# Minibinder interactions with ribosomal protein uS8c

The target is uS8c from Palmophyllaceae, a protein of the chloroplast ribosome's small subunit. Its binding site is a surface of strands and adjoining loops, with a hydrophobic patch beside a polar edge.

Target sequence: MITDPIADILTRIRNSIARKHPFVILPLTKYAKIFAKILLDEGYILTVDEQFNENKKILILFLKYKYENKQKVSIFTSLKRISRPGLRVYINHKNIPYVLGGMGIAIISTSQGIFSDRKARQLNLGGELLCTIW

Starting minibinder, 73 residues: DEDLTEEDYEELVRLFMRLFAEIRAMRRNGASRREIADYIERFIDENAEKISRQVSKAVLRELVDALLGVRRQ

Folding the sequences together gives this model.
Amino acid sequence: MITDPIADILTRIRNSIARKHPFVILPLTKYAKIFAKILLDEGYILTVDEQFNENKKILILFLKYKYENKQKVSIFTSLKRISRPGLRVYINHKNIPYVLGGMGIAIISTSQGIFSDRKARQLNLGGELLCTIW
Amino acid sequence: DEDLTEEDYEELVRLFMRLFAEIRAMRRNGASRREIADYIERFIDENAEKISRQVSKAVLRELVDALLGVRRQ
């Protein structure tokens, strides 16, 4: 049983980045789809593909890298789980943080869905601060 | 590899996206798992140089197993 599916997604992404893999394979779940969409829209990943086979559906995220001084470098610097089972963190829309001065993102669970900090501000929605990414 | 560029990486990603699109089309048209597996093998063989420069055999096997639905122990 996975007690923190969001933490699991972040861990899988971190592991793939550490090994400089081109992709991350995730089970096709509601959380995975939403996270992938936010990451794609914010420019952290190149593309997302959904595949199914006779047994299950999977989500494949193609990671983004850049070359600096002829070295392949991840776009991601930090993927941090903030609110977790046993210690939830809630914020109102006026206190939505700017991650790295706006260079990164926060992902927030609101009454109307899971959104980036940018989208949550536009909608004037606060909620549970799930994670930060930069 | 030492001389790889961002463009080389993006070409690889586009290559895999074409593979994925063809697999979806084959499944839509009723292709068997065996037919899809044969296609994937041919695809890998035809693009071996581009793939091997950036994707280890272990990672490639993991992707293929996921696409075909093979459960590993």

None of these binders has been made or assayed; all structures and binding effects are computed.

In the starting model, binder helix 1 lays Val13, Phe16, Met17 and Phe20 around target Phe62, while helix 3 covers target Phe23 and Ile25. Each candidate carries mutations in the binder and is compared with the reference, the best design up to that point.

## The N-terminal loop and the helix faces

The first candidate combines L4P and E41K. Binder Leu4 only grazes target Tyr67, and Glu41, on binder helix 2, has no lasting contact with the target. Predicted affinity is essentially unchanged, and neither mutation is kept. Proline grazes the same tyrosine and lysine finds no steady partner, which suggests that both positions are peripheral.

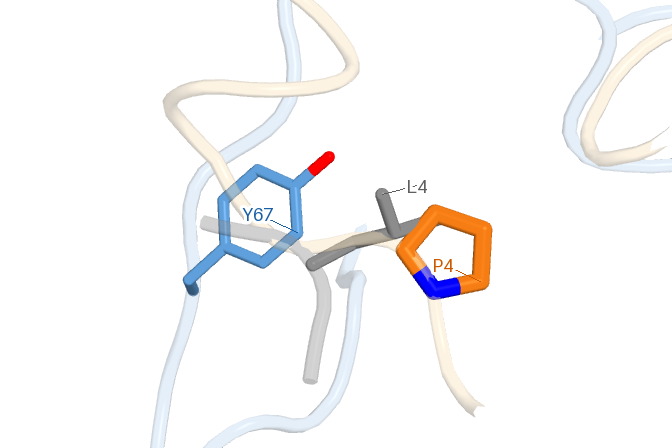
L4P beside target Tyr67, with the old side chain in gray, the new one in orange and target residues in blue. Only one of the repeated predictions is pictured each time, with dashes for its possible hydrogen bonds; the text counts only contacts that most of the models share.

L4R and L63M change the same loop leucine along with binder Leu63, which rests against target Phe23 and Ile25 from helix 3. The pair is expected to reduce affinity and is dropped. Arginine makes no stable contact, and methionine retains only Phe23. Poorer coverage of the hydrophobic patch is a plausible cause, though the two effects cannot be separated.

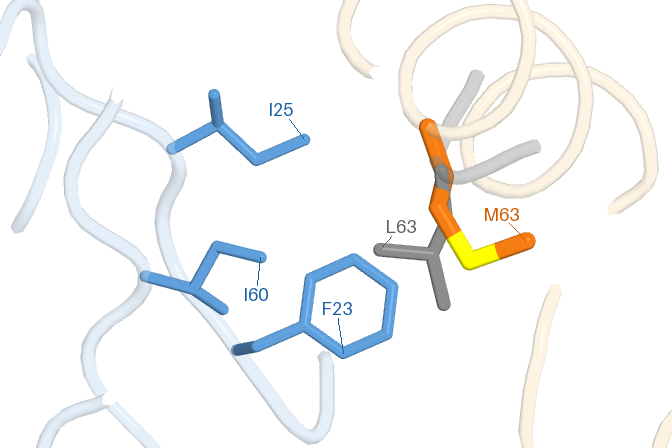
L63M with target Phe23, Ile25 and Ile60.

R24K comes with E62Q. On helix 1, binder Arg24 forms a salt bridge with target Asp49; on helix 3, binder Glu62 lies against target Ile25. Predicted affinity increases, and this candidate becomes the reference. Lys24 keeps the salt bridge, adds a hydrogen bond to the backbone of target Glu50 and leans on target Gln51, while Gln62 only skims the isoleucine. The contacts suggest that lysine fits this polar edge better, but either mutation could contribute.

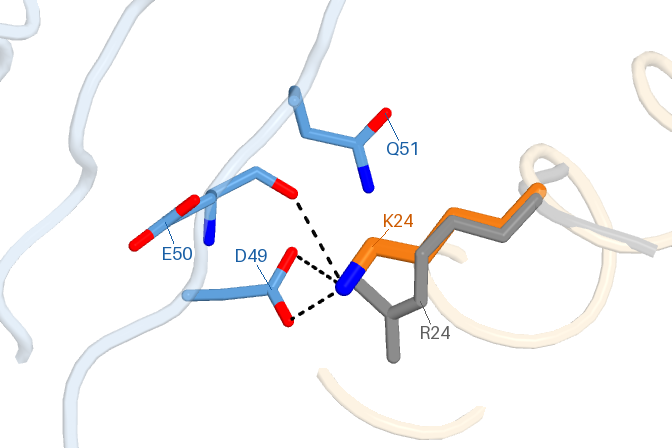
R24K with target Asp49, Glu50 and Gln51.

E2N replaces a glutamate near the binder's N-terminus that brushes target Lys70. The result is expected to be a weaker binder, so Glu2 stays. Asparagine brushes the lysine too, and the contacts do not explain the difference. Loss of a longer-range charge attraction is one possibility.

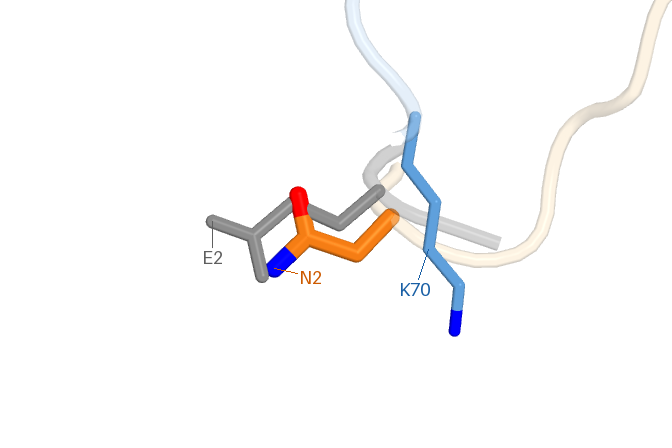
E2N near target Lys70.

## Helix 1, from the target's Pro22 loop to its polar edge

L12F puts an aromatic ring on helix 1, where binder Leu12 makes no persistent contact with the target. It is expected to enhance affinity, and joins R24K and E62Q in the reference. Phe12 reaches target Pro22, and nearby, binder Leu63 gains contact with target Ile60. Aromatic faces sit well against proline rings, and the larger side chain probably fills space that leucine leaves open.

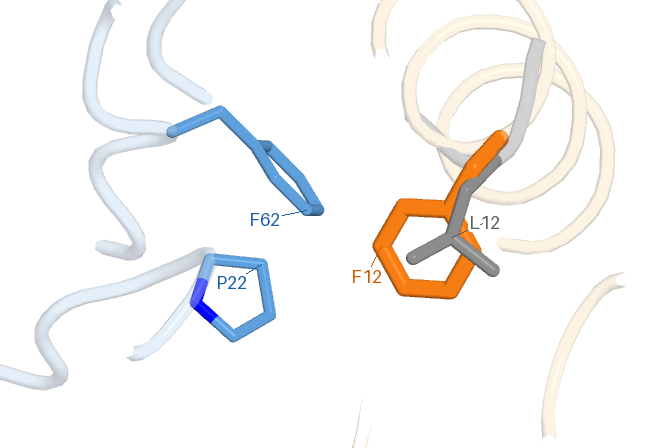
L12F with target Pro22 and Phe62.

Farther along the helix, I23K replaces an isoleucine in marginal contact with target Gln51. Predicted affinity holds about level, and the reference stands. Lys23 hydrogen-bonds to target Gln51 and the backbone of target Phe52, but binder Phe20 and Arg27 lose their hydrogen bonds to that glutamine, and binder Lys24 no longer rests on it. The new bonds seem to replace existing ones with little net gain.

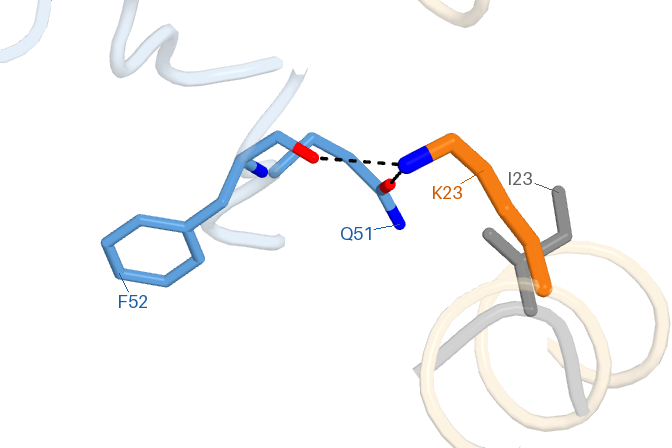
I23K with target Gln51 and Phe52.

F20W enlarges binder Phe20, whose ring sits against target Asp49, Ile60 and Phe62 and whose backbone hydrogen-bonds to target Gln51. Predicted affinity decreases sharply, and Phe20 is retained. Tryptophan touches the same three residues, but the backbone bond disappears, as do the contacts of binder Lys24 and Arg27 with Gln51. The bulkier ring likely disturbs how the helix sits along the polar edge.

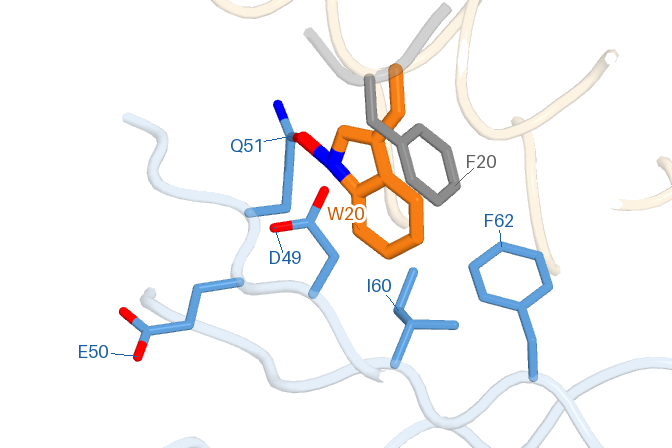
F20W among target Asp49, Glu50, Gln51, Ile60 and Phe62.

Another candidate pairs L4P, at the loop position near target Tyr67, with R27E. Binder Arg27 hydrogen-bonds to the target's Gln51 and Phe52 backbone and lies along its Asn53. Little change in affinity is expected, and the pair is not adopted. Proline again grazes Tyr67, while Glu27 hydrogen-bonds to Asn53 and forms a salt bridge with target Lys56. Binder Leu67 also gains a backbone bond to Lys56, as binder Phe20 and Ala66 lose their backbone bonds to the target. One polar network apparently substitutes for another.

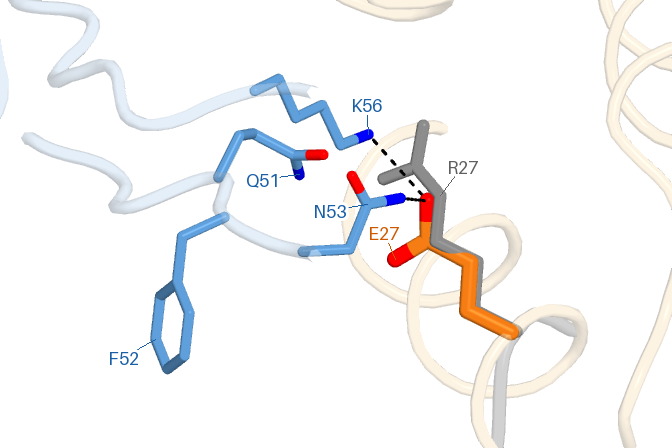
R27E with target Gln51, Phe52, Asn53 and Lys56.

K24R and V59E alter binder Lys24, which engages target Asp49, Glu50 and Gln51, and binder Val59, which meets target His21 and Phe23 from helix 3. Together they are expected to reduce affinity, and both are discarded. Arginine keeps only the salt bridge, while glutamate keeps valine's partners. The cost could come from losing lysine's extra contacts, from placing a charge against Phe23, or both.

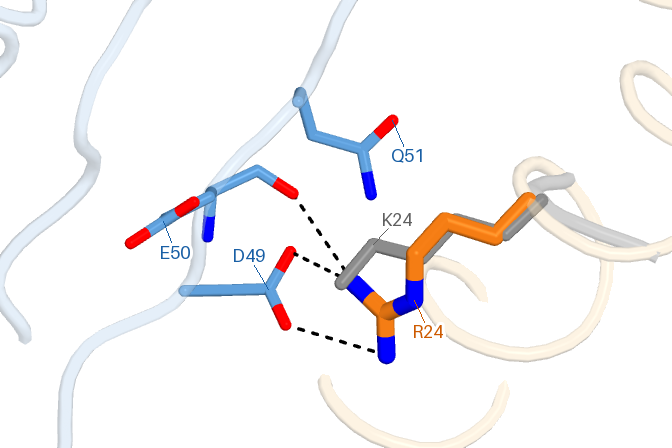
K24R with target Asp49, Glu50 and Gln51.

## Helix 3 and its flanking loops

L67I changes the branching of binder Leu67, which touches target Gln51. Predicted affinity stays about the same, so leucine remains. Isoleucine contacts both Gln51 and target Ile60, but binder Lys24 stops leaning on the glutamine. These small packing changes may cancel.

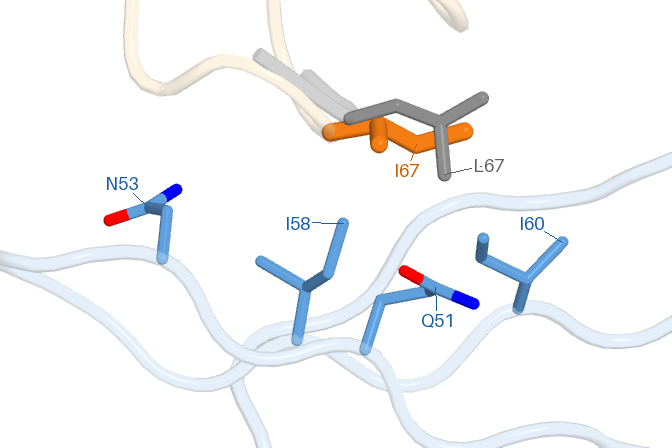
L67I with target Gln51, Asn53, Ile58 and Ile60.

V55S and Q62I replace binder Val55, a loop residue resting on target Pro22, and binder Gln62, which skims target Ile25. This candidate is expected to be a weaker binder and is set aside. Serine hardly reaches the proline, and the new isoleucine makes only glancing contact with Ile25. Lost nonpolar packing at Pro22 is a likely reason, although V55S is not examined alone.

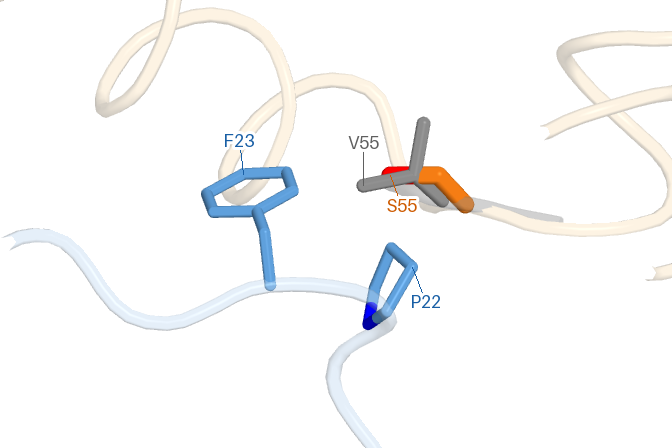
V55S with target Pro22 and Phe23.

A66L is combined with G69S. Binder Ala66 sits against target Ile25 and bonds through its backbone to target Asn53, which binder Gly69 lightly touches from the final loop. Predicted affinity decreases, leaving the reference as it is. Leu66 keeps alanine's contacts and adds target Lys56, and Ser69 hydrogen-bonds to Asn53, but binder Leu63 loses target Ile60. Gains at the rim may not repay looser hydrophobic packing.

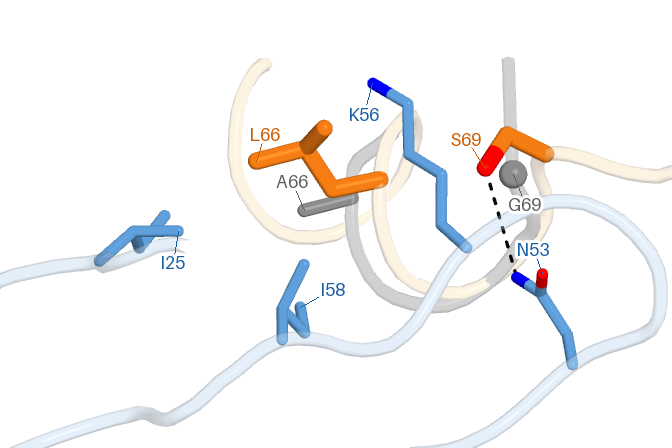
A66L and G69S with target Ile25, Asn53, Lys56 and Ile58.

## Around target Pro22 and Asp49

E2G and F12L change binder Glu2, at the fringe of target Lys70, and binder Phe12, which lies on target Pro22. The pair is expected to reduce affinity greatly and is rejected. Glycine stays in marginal contact, while Leu12 has no steady partner. Binder Val55 also loses Pro22, and binder Leu63 loses target Ile60. This fits the earlier effect of L12F alone, though removing Glu2 may add to the loss.

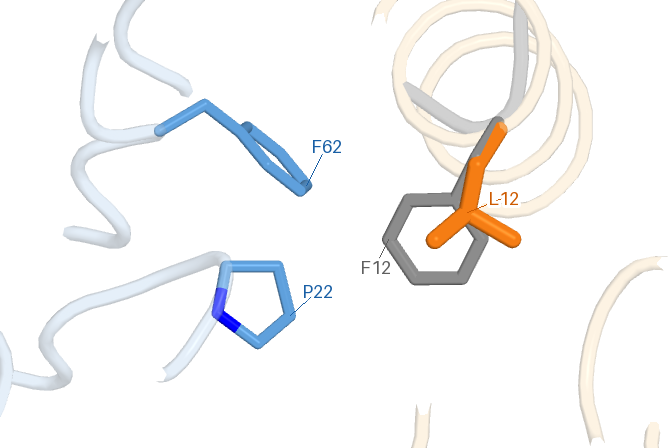
F12L with target Pro22 and Phe62.

V59L lengthens the binder side chain facing target His21 and Phe23. No appreciable shift in affinity is predicted, and valine stays. Leucine keeps both partners and adds target Pro22, while binder Val55 and Leu63 pick up target Phe23 and Ile25, respectively. The contacts leave it unclear why this extra packing brings no benefit.

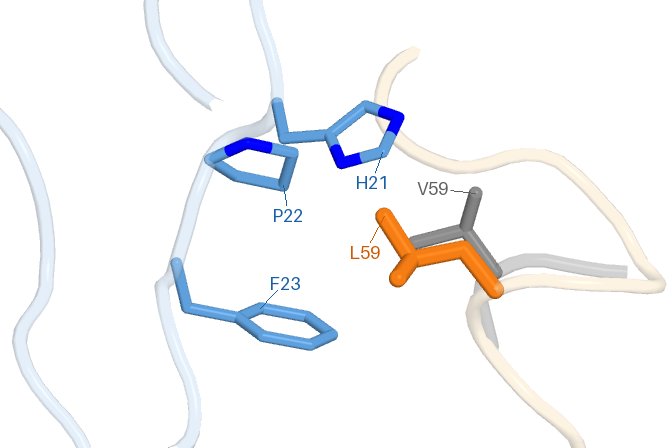
V59L with target His21, Pro22 and Phe23.

K24V puts a short, nonpolar side chain where binder Lys24 interacts with target Asp49, Glu50 and Gln51. A weaker binder is expected, and lysine is kept. Valine just brushes Gln51 and can form neither the salt bridge nor the side-chain hydrogen bond. The position appears to need both reach and positive charge.

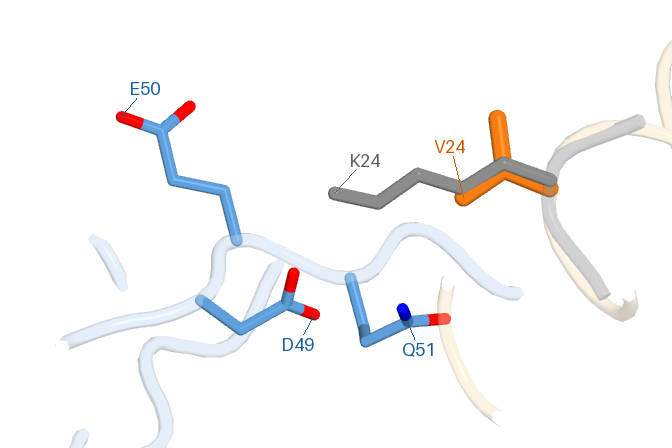
K24V with target Asp49, Glu50 and Gln51.

T5S and F12D replace binder Thr5, a loop residue grazing target Tyr67, and the binder ring that covers target Pro22. Predicted affinity decreases steeply, and neither is carried forward. Serine grazes the tyrosine as before, but Asp12 makes no stable contact, and binder Met17 and Leu63 lose target Asp49 and Ile60, respectively. Given the other position 12 variants, exchanging the ring for a short, charged group is probably the main cause.

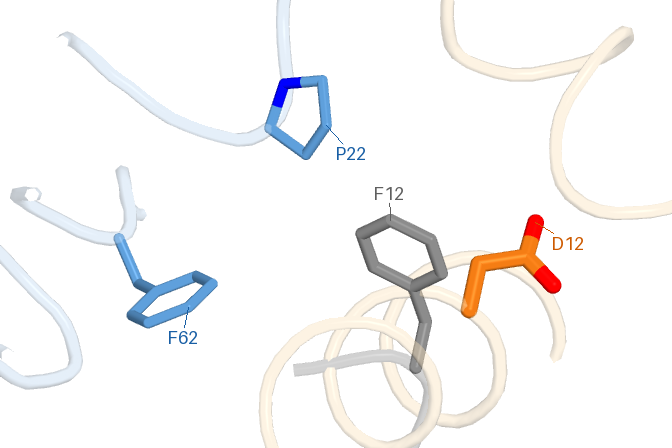
F12D with target Pro22 and Phe62.

## The interface as a whole

The best design carries L12F, R24K and E62Q, and is expected to be a much stronger binder than the starting one. Its interface is modelled with confidence.

Final sequence: DEDLTEEDYEEFVRLFMRLFAEIKAMRRNGASRREIADYIERFIDENAEKISRQVSKAVLRQLVDALLGVRRQ

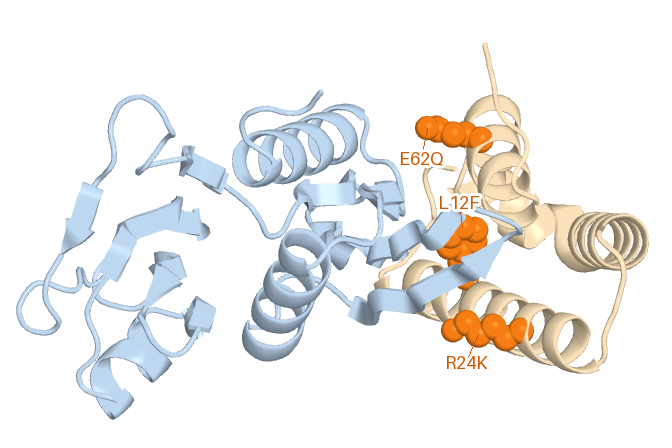
The final complex, with the target in pale blue, the binder in pale orange and the side chains changed from the start as orange spheres.

The predictions favor a binder with a closely fitted hydrophobic face. On helix 1, this means phenylalanine at position 12 against target Pro22 and at position 20 against target Ile60 and Phe62. Binder Tyr9, Val13, Phe16 and Met17 complete that face in the models, although no candidate varies them. Nonpolar side chains at binder positions 55, 59 and 63, with a small alanine at 66, cover target Pro22, Phe23 and Ile25.

At the polar edge, the favored design has lysine at binder position 24, reaching target Asp49, Glu50 and Gln51, while position 27 appears to accept either arginine or glutamate. Binder Glu2 is also worth keeping despite its faint contact. The predictions argue against tryptophan at 20, leucine or aspartate at 12, and valine at 24, and they give no reward for new polar contacts that displace existing ones.